Interviewer: Which surface of the target does the binder cover?

Designer: A patch of strands and neighbouring loops on a T9SS type A sorting domain-containing protein from Flavobacteriaceae. The binder is a nanobody. None of these designs has been made or tested, so structures and outcomes alike are computed.

Interviewer: The target sequence is: MKILYLTAFLLVSLWSYGQEKPTAETGPSQEIPNFKLYPNPAYSDVVYITSDYNDTKIITVYDVLGEVVLRDRISTNSLNISRLVPGVYVLQVKERHKSMTRKLVVK

The starting nanobody is: QVQLVESGGGSVQAGGSLRLSCAASGSTSNIVAMGWFRQAPGKEREGVAALNVLLGIPYYANSVKGRFTVSLDNAKNTVYLQMNSLKPEDTALYYCAARRLVGGDQLDESDFSYWGQGTQVTVSA

Structure prediction before any mutation:
């Protein structure tokens, strides 16, 4: 069993042992407001990701095995997916300490 | 904020079958996968099966492949573990668990954030 990083865990000591690595969310919503991902299915090399913040986003795309196949940081609302072969993926977006997870279908 | 309640455990003879259920309630919108872990007396807890609820893709420990099937009923927020051809070695306390993390080993318990209390499965020779 891996040892927890207690020095980085001062704020998570309340949740140690078998507790979740990220702390329980009891405050404001952890979802990105008015999140949109389109088009989905994607038929070309670009998809658009927008929100009420429309701020810098960290994008991680995982394949069906859970392996990262695309990682990007976008300051615009367009994500280049030209490296993704047709298939289904899990897309995770982080923006301003909030996150959103979606199925992405590439055709 | 997510509660998991297992049911369906019990005693069965070797070769028999059981179906475990795990009902999820609360704030489930960011759950990516649900799965099953088990702990036999004197052993460490181990991953058994998991289901990515977004993709519908199951993952199994080698020891249960071909015998166990994980499935989901979205209408009831309930994941099932169908256990067939049970062996005495399958005797354990079975836990339901849920995760928000997407990547990594799908059966690594450290990546699961929410846990049920467990349901006992006993398989007699």
């Amino acid at each position: 069993m891996k040892i927890l990083y207690l020095t980085a865990f001062l704020l998570v000591s309340l949740w140690s042992y078998g507790q979740e690595k990220p702390t329980a969310e009891t405050g404001p919503s952890q979802e990105i407001p008015n999140f949109k991902l389109y088009p989905n299915p994607a038929y070309s090399d670009v998809v658009y990701i927008t929100s009420d913040y429309n701020d810098t986003k960290i994008i991680t795309v995982y394949d069906v095995l859970g392996e990262v196949v695309l990682r990007d940081r976008i300051s615009t609302n367009s994500l280049n997916i030209s490296r993704l072969v047709p298939g289904v993926y899990v897309l995770q977006v982080k923006e301003r300490h909030k996150s959103m997870t979606r199925k992405l279908v590439v055709k | 904020q997510v509660q998991l309640v297992e049911s369906g455990g019990g005693s069965v003879q070797a070769g028999g079958s059981l179906r475990l259920s795990c009902a999820a309630s609360g704030s489930t919108s960011n759950i990516v996968a649900m799965g099953w872990f088990r702990q036999a007396p004197g052993k460490e807890r181990e991953g058994v099966a998991a289901l990515n609820v977004l993709l519908g893709i199951p993952y199994y420990a080698n020891s249960v492949k071909g015998r166990f099937t994980v499935s989901l009923d979205n209408a009831k927020n309930t994941v099932y573990l169908q256990m067939n051809s049970l062996k005495p070695e399958d005797t354990a306390l079975y836990y339901c668990a849920a995760r928000r993390l997407v990547g990594g080993d799908q059966l690594d318990e450290s990546d699961f954030s929410y846990w049920g209390q467990g349901t006992q499965v006993t398989v007699s020779a």

Numbering runs sequentially along each chain, with no antibody scheme. What happens in the first trial, with S29E in CDR1 and S113Y in CDR3?

Designer: The pair is predicted to be harmful. The starting nanobody has no reliable placement on the target, and neither does this variant, so contacts cannot explain the difference. The start remains the working design.

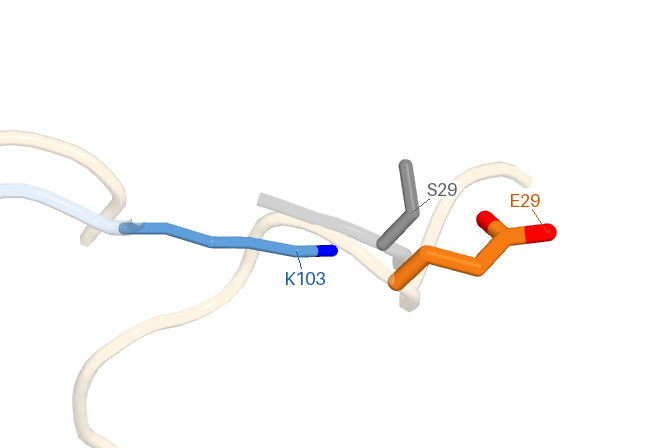
S29E near target K103, with the old binder overlaid on the new pose; close-ups show old side chains in gray, new in orange and target residues in blue. Here and below, any dashes link polar atoms that lie close in one sampled model; the description keeps to bonds found in a majority of the models.

Interviewer: What about I57P, in CDR2?

Designer: A predicted loss. Proline restricts the backbone and removes an amide hydrogen, but the placement is uncertain before and after, so the cause is unclear.

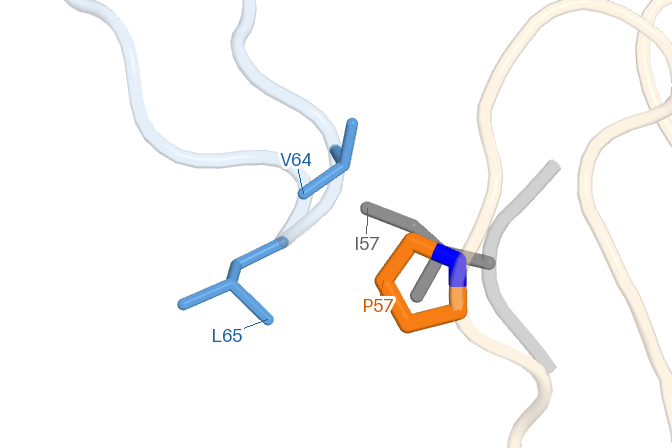
I57P near target V64 and L65, with the old binder overlaid on the new pose.

Interviewer: And L54P in CDR2, together with S113Y?

Designer: The modelled interaction gets weaker, again without a trustworthy pose. Both trials containing S113Y fall behind, but neither isolates it.

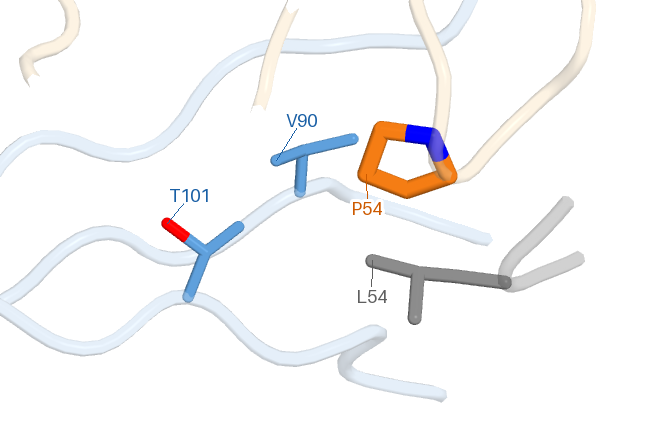
L54P with target V90 and T101.

Interviewer: What does G104T do in CDR3?

Designer: It brings a large predicted gain and becomes the working design. The nanobody now settles into a credible pose, with its T104 against target E67. Threonine offers a small packing surface and is less flexible than glycine, so it may both touch the target's loop and steady CDR3.

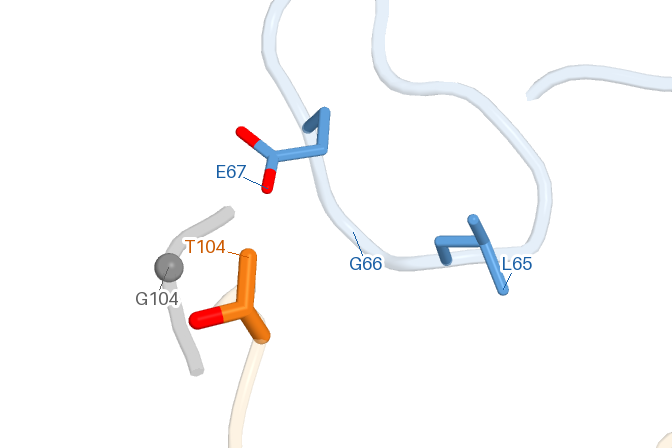
G104T with target L65, G66 and E67.

Interviewer: Next come D111G and Y114W, both in CDR3.

Designer: The modelled interface deteriorates sharply, and the pose becomes unreliable. Neither original residue has a consistent contact with the target at this stage. Added flexibility or a bulkier ring could disturb the loop's shape, but the two effects cannot be separated.

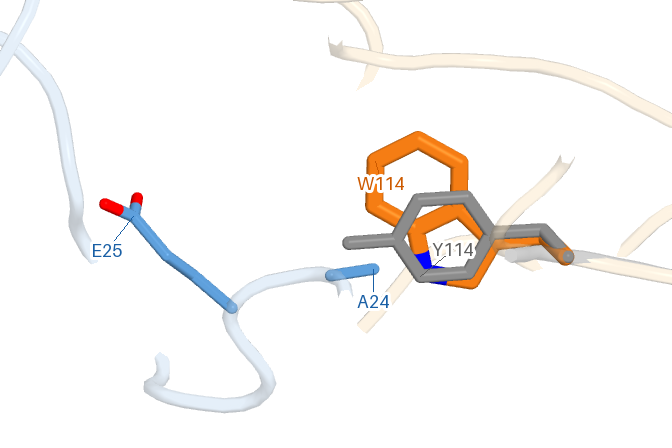
Y114W near target A24 and E25, with the variant overlaid on the earlier pose.

Interviewer: How do V102I and D111Y fare, in the same loop?

Designer: They are predicted to be harmful. Binder V102 rests on target Y62 and G66; isoleucine keeps Y62 and trades G66 for V90. The new tyrosine reaches target P22, where the aspartate had no steady partner. Meanwhile, binder R100 loses its backbone hydrogen bond to target Q92, which may outweigh the new packing.

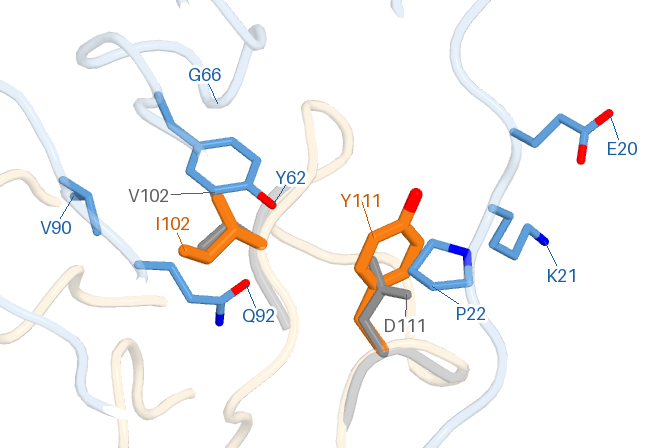
V102I and D111Y with target P22, Y62, G66, V90 and Q92, with the old binder overlaid on the new pose.

Interviewer: What about Y59R, in CDR2?

Designer: It is predicted to be harmless, though no advance, so the tyrosine stays. Binder Y59 makes a hydrogen bond to the backbone of target V64, while arginine finds no lasting contact. That bond appears dispensable.

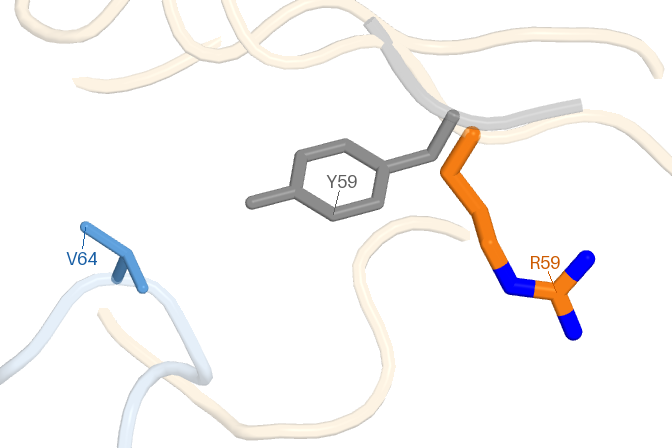
Y59R with target V64.

Interviewer: And L54I in CDR2 with L101E in CDR3?

Designer: The modelled interface improves, and both join the working design. Leucine 54 lies against target V90; isoleucine keeps that contact and adds target T101 and K103. Branching closer to the backbone may suit this strand surface, where even threonine and lysine offer nonpolar carbons. Binder position 101 has no steady contact either way.

Elsewhere, binder S29 and L55 pick up target E31 and Y89 respectively, while binder N30 leaves target M100. Isoleucine is the more visible contributor, but the credit belongs to the pair.

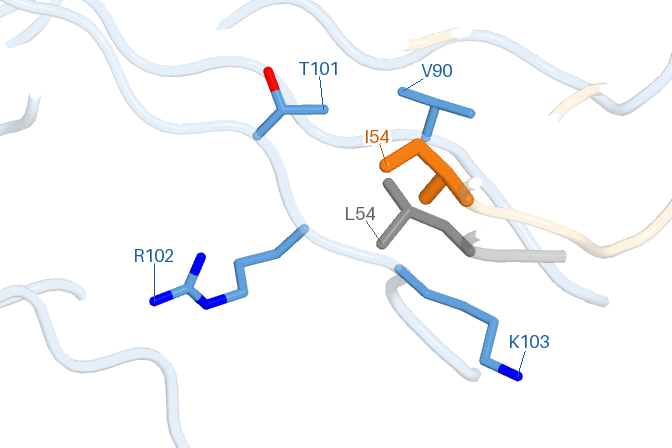
L54I with target V90, T101, R102 and K103.

Interviewer: What does Y59P do?

Designer: It causes a large predicted loss, leaving no dependable pose. Proline cannot make tyrosine's bond to target V64, but arginine also lacks it at no apparent cost. A distorted binder backbone is the likelier explanation.

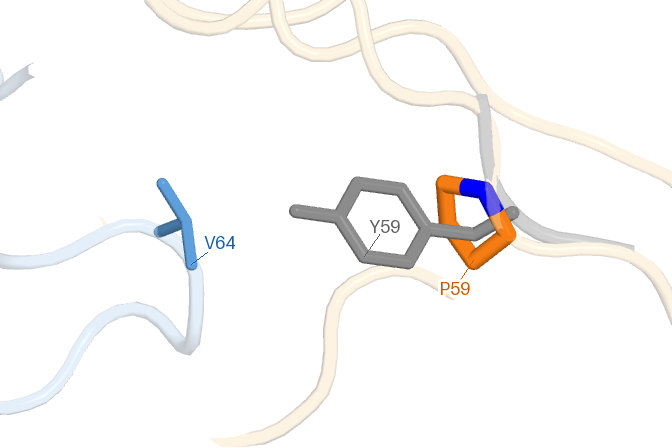
Y59P near target V64, with the variant overlaid on the earlier pose.

Interviewer: And Y59L with G103L, in CDR3?

Designer: The modelled interaction gets much weaker, and the placement is again uncertain. Binder G103 only grazes target L65 and G66, so leucine might crowd that turn or change the shape of CDR3. Leucine at 59 also removes the hydrogen-bonding group, and either substitution could be responsible.

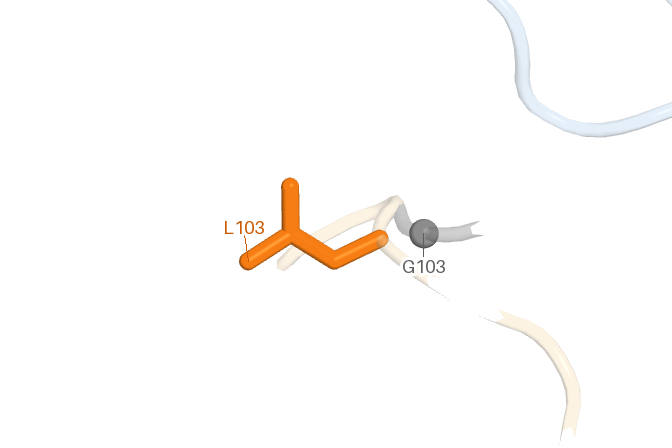
G103L, with no target residue close enough to be drawn.

Interviewer: How does I54M compare with the working design?

Designer: The modelled interface deteriorates greatly. Methionine keeps target T101 and reaches R102, but gives up V90 and K103. The pose shifts, and binder S29 comes away from target E31. A long, flexible chain seems to fit here less well than a compact, branched one.

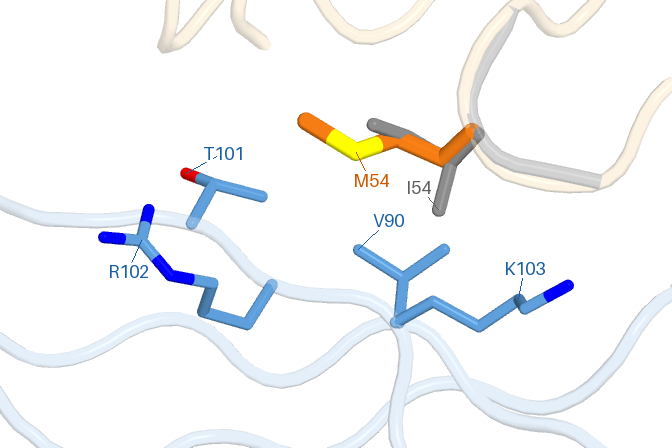
I54M with target V90, T101, R102 and K103, with the old binder overlaid on the new pose.

Interviewer: What about R100F and G103V, both in CDR3?

Designer: They are predicted to be helpful, and both enter the working design. Phenylalanine preserves the backbone hydrogen bond that arginine makes to target Q92 and adds packing against target G27 and P28. Glycine and proline offer surfaces on which an aromatic ring can lie closely.

Valine at 103, like the glycine, just brushes target L65 and G66. Its neighbours gain contacts, though: binder V102 with target V90, and binder T104 with target G66. The loop may be better seated, although neither substitution is assessed alone.

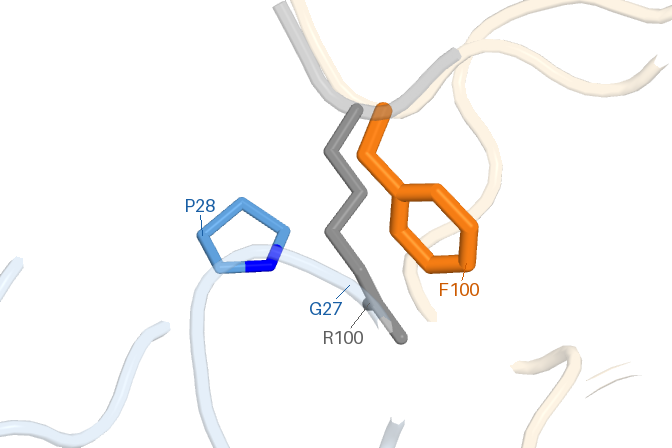
R100F with target G27 and P28.

Interviewer: Next, S27K in CDR1 with I54E.

Designer: A large predicted loss, with no convincing pose. Binder S27 has no regular target contact, whereas I54 sits against target V90, T101 and K103. I suspect the cost of putting a charge against the valine, even with a lysine nearby, but S27K may contribute.

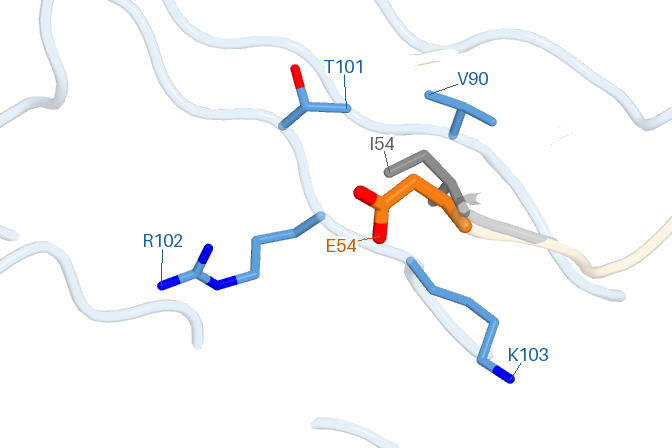
I54E near target V90, T101, R102 and K103, with the variant overlaid on the earlier pose.

Interviewer: And I54F on its own?

Designer: It is predicted to be very harmful. Like methionine, phenylalanine contacts target T101 and R102 while losing V90 and K103. Binder Y114 gains packing against target G27, which does not compensate. Hydrophobicity alone appears insufficient at 54; the shape has to fit against target V90.

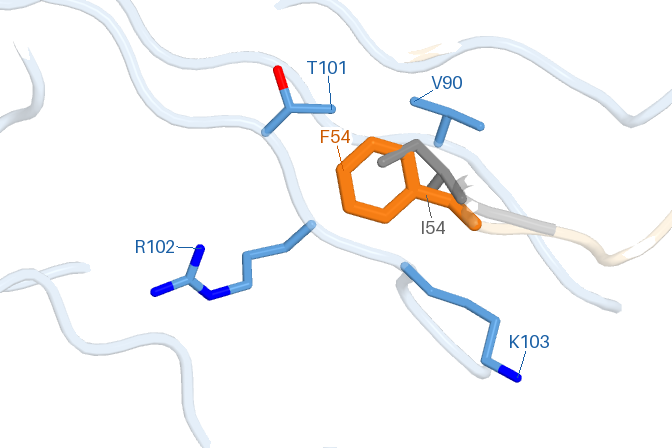
I54F with target V90, T101, R102 and K103.

Interviewer: What happens with N52R, in CDR2?

Designer: The modelled interaction becomes far weaker. The asparagine only skims target V90. Arginine forms a hydrogen bond to the backbone of target V64, and binder F100 gains contact with target S29. However, binder Y59 loses its own bond to that valine, binder F100 loses its bond to target Q92, and binder V102 leaves target V90. The long side chain seems to make its bond by unsettling its neighbours.

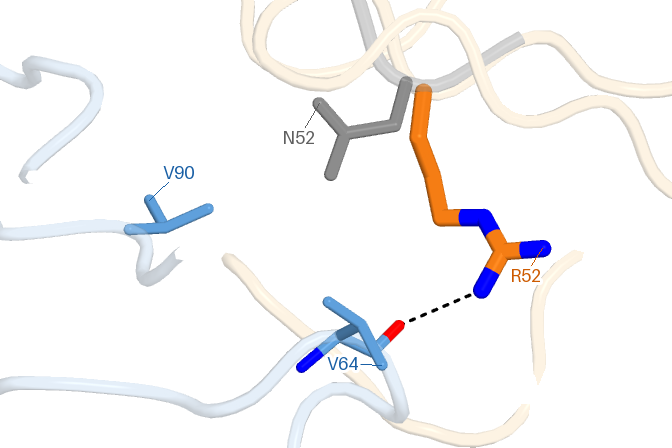
N52R with target V64 and V90.

Interviewer: And V102P?

Designer: The modelled interface is essentially unchanged, and the working design keeps valine. Proline holds on to target Y62 and V90 and loses only G66. Its small nonpolar ring apparently serves much the same purpose.

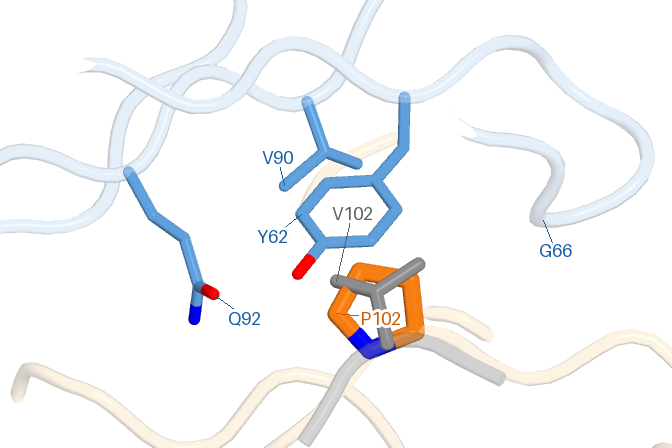
V102P with target Y62, G66, V90 and Q92.

Interviewer: What about N52M with V102S?

Designer: Together they give a large predicted loss, and the pose can no longer be trusted. Serine takes away the nonpolar surface that meets target Y62 and V90, while methionine lengthens a side chain that was only just touching V90. Either could be the cause.

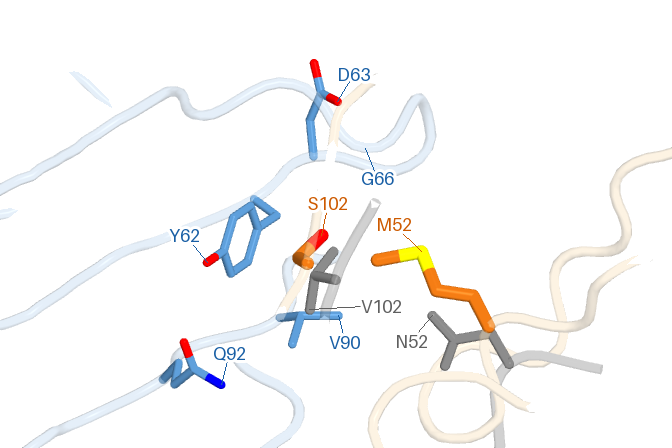
N52M and V102S with target Y62, G66, V90 and Q92.

Interviewer: And L55I in CDR2 with Y114D?

Designer: The modelled interface deteriorates. Isoleucine retains leucine's contacts with target V64, V88, V90 and K103, and binder I54 additionally reaches target R102. Binder Y114 by now makes a hydrogen bond to the backbone of target T26, and the shorter aspartate has no stable contact. That missing bond is a plausible cause, though a subtler misfit at 55 is possible.

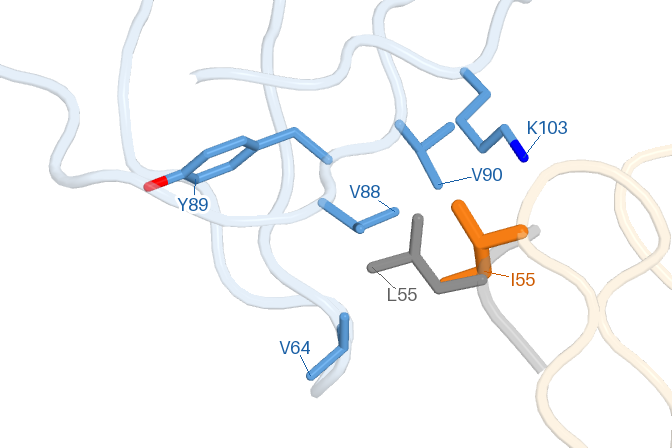
L55I with target V64, V88, Y89, V90 and K103.

Interviewer: Which design comes out best overall?

Designer: The one carrying L54I, R100F, L101E, G103V and G104T. Its predicted interaction is much stronger than that of the start, though the modelled interface is only moderately certain.

Its sequence is: QVQLVESGGGSVQAGGSLRLSCAASGSTSNIVAMGWFRQAPGKEREGVAALNVILGIPYYANSVKGRFTVSLDNAKNTVYLQMNSLKPEDTALYYCAARFEVVTDQLDESDFSYWGQGTQVTVSA

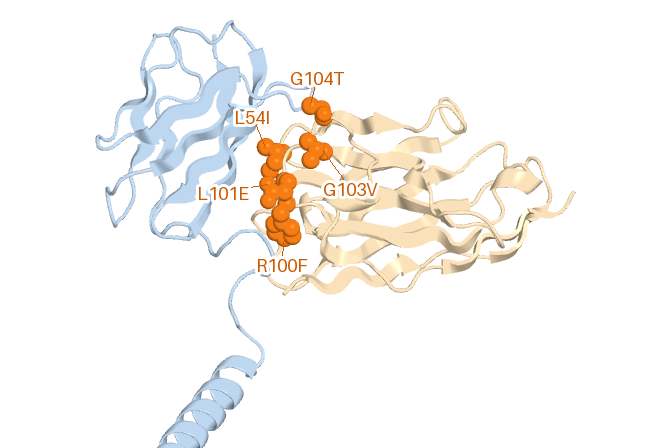
The whole final complex, with the target in pale blue, the binder in pale orange and side chains that differ from the start as orange spheres.

Interviewer: So what does this target want from a binder?

Designer: The predictions favor compact nonpolar side chains around target V90. In CDR2, I54 covers target V90, T101 and K103, L55 extends the patch to target V64 and V88, and I57 also meets target V64. In CDR3, valine or proline at 102 lies against target Y62 and V90.

Around that core, they favor threonine at binder 104 against target G66 and E67, the clearest single gain. The best design also has an aromatic ring at binder 100 over target G27 and P28, with a backbone bond to target Q92. Polar contacts line the edges: binder S29 with target E31, binder N30 with target S99 and T101, and binder Y114 with target T26. Binder Y59 bonds to target V64, though arginine is tolerated in its place.

The predictions disfavor methionine or phenylalanine at binder 54, arginine at 52 and proline at 59. On evidence from paired substitutions only, they also caution against a charge at 54, serine at 102 and replacing Y114. They do not favor a new contact that comes at the expense of the packing on target V90 or the bond to target Q92.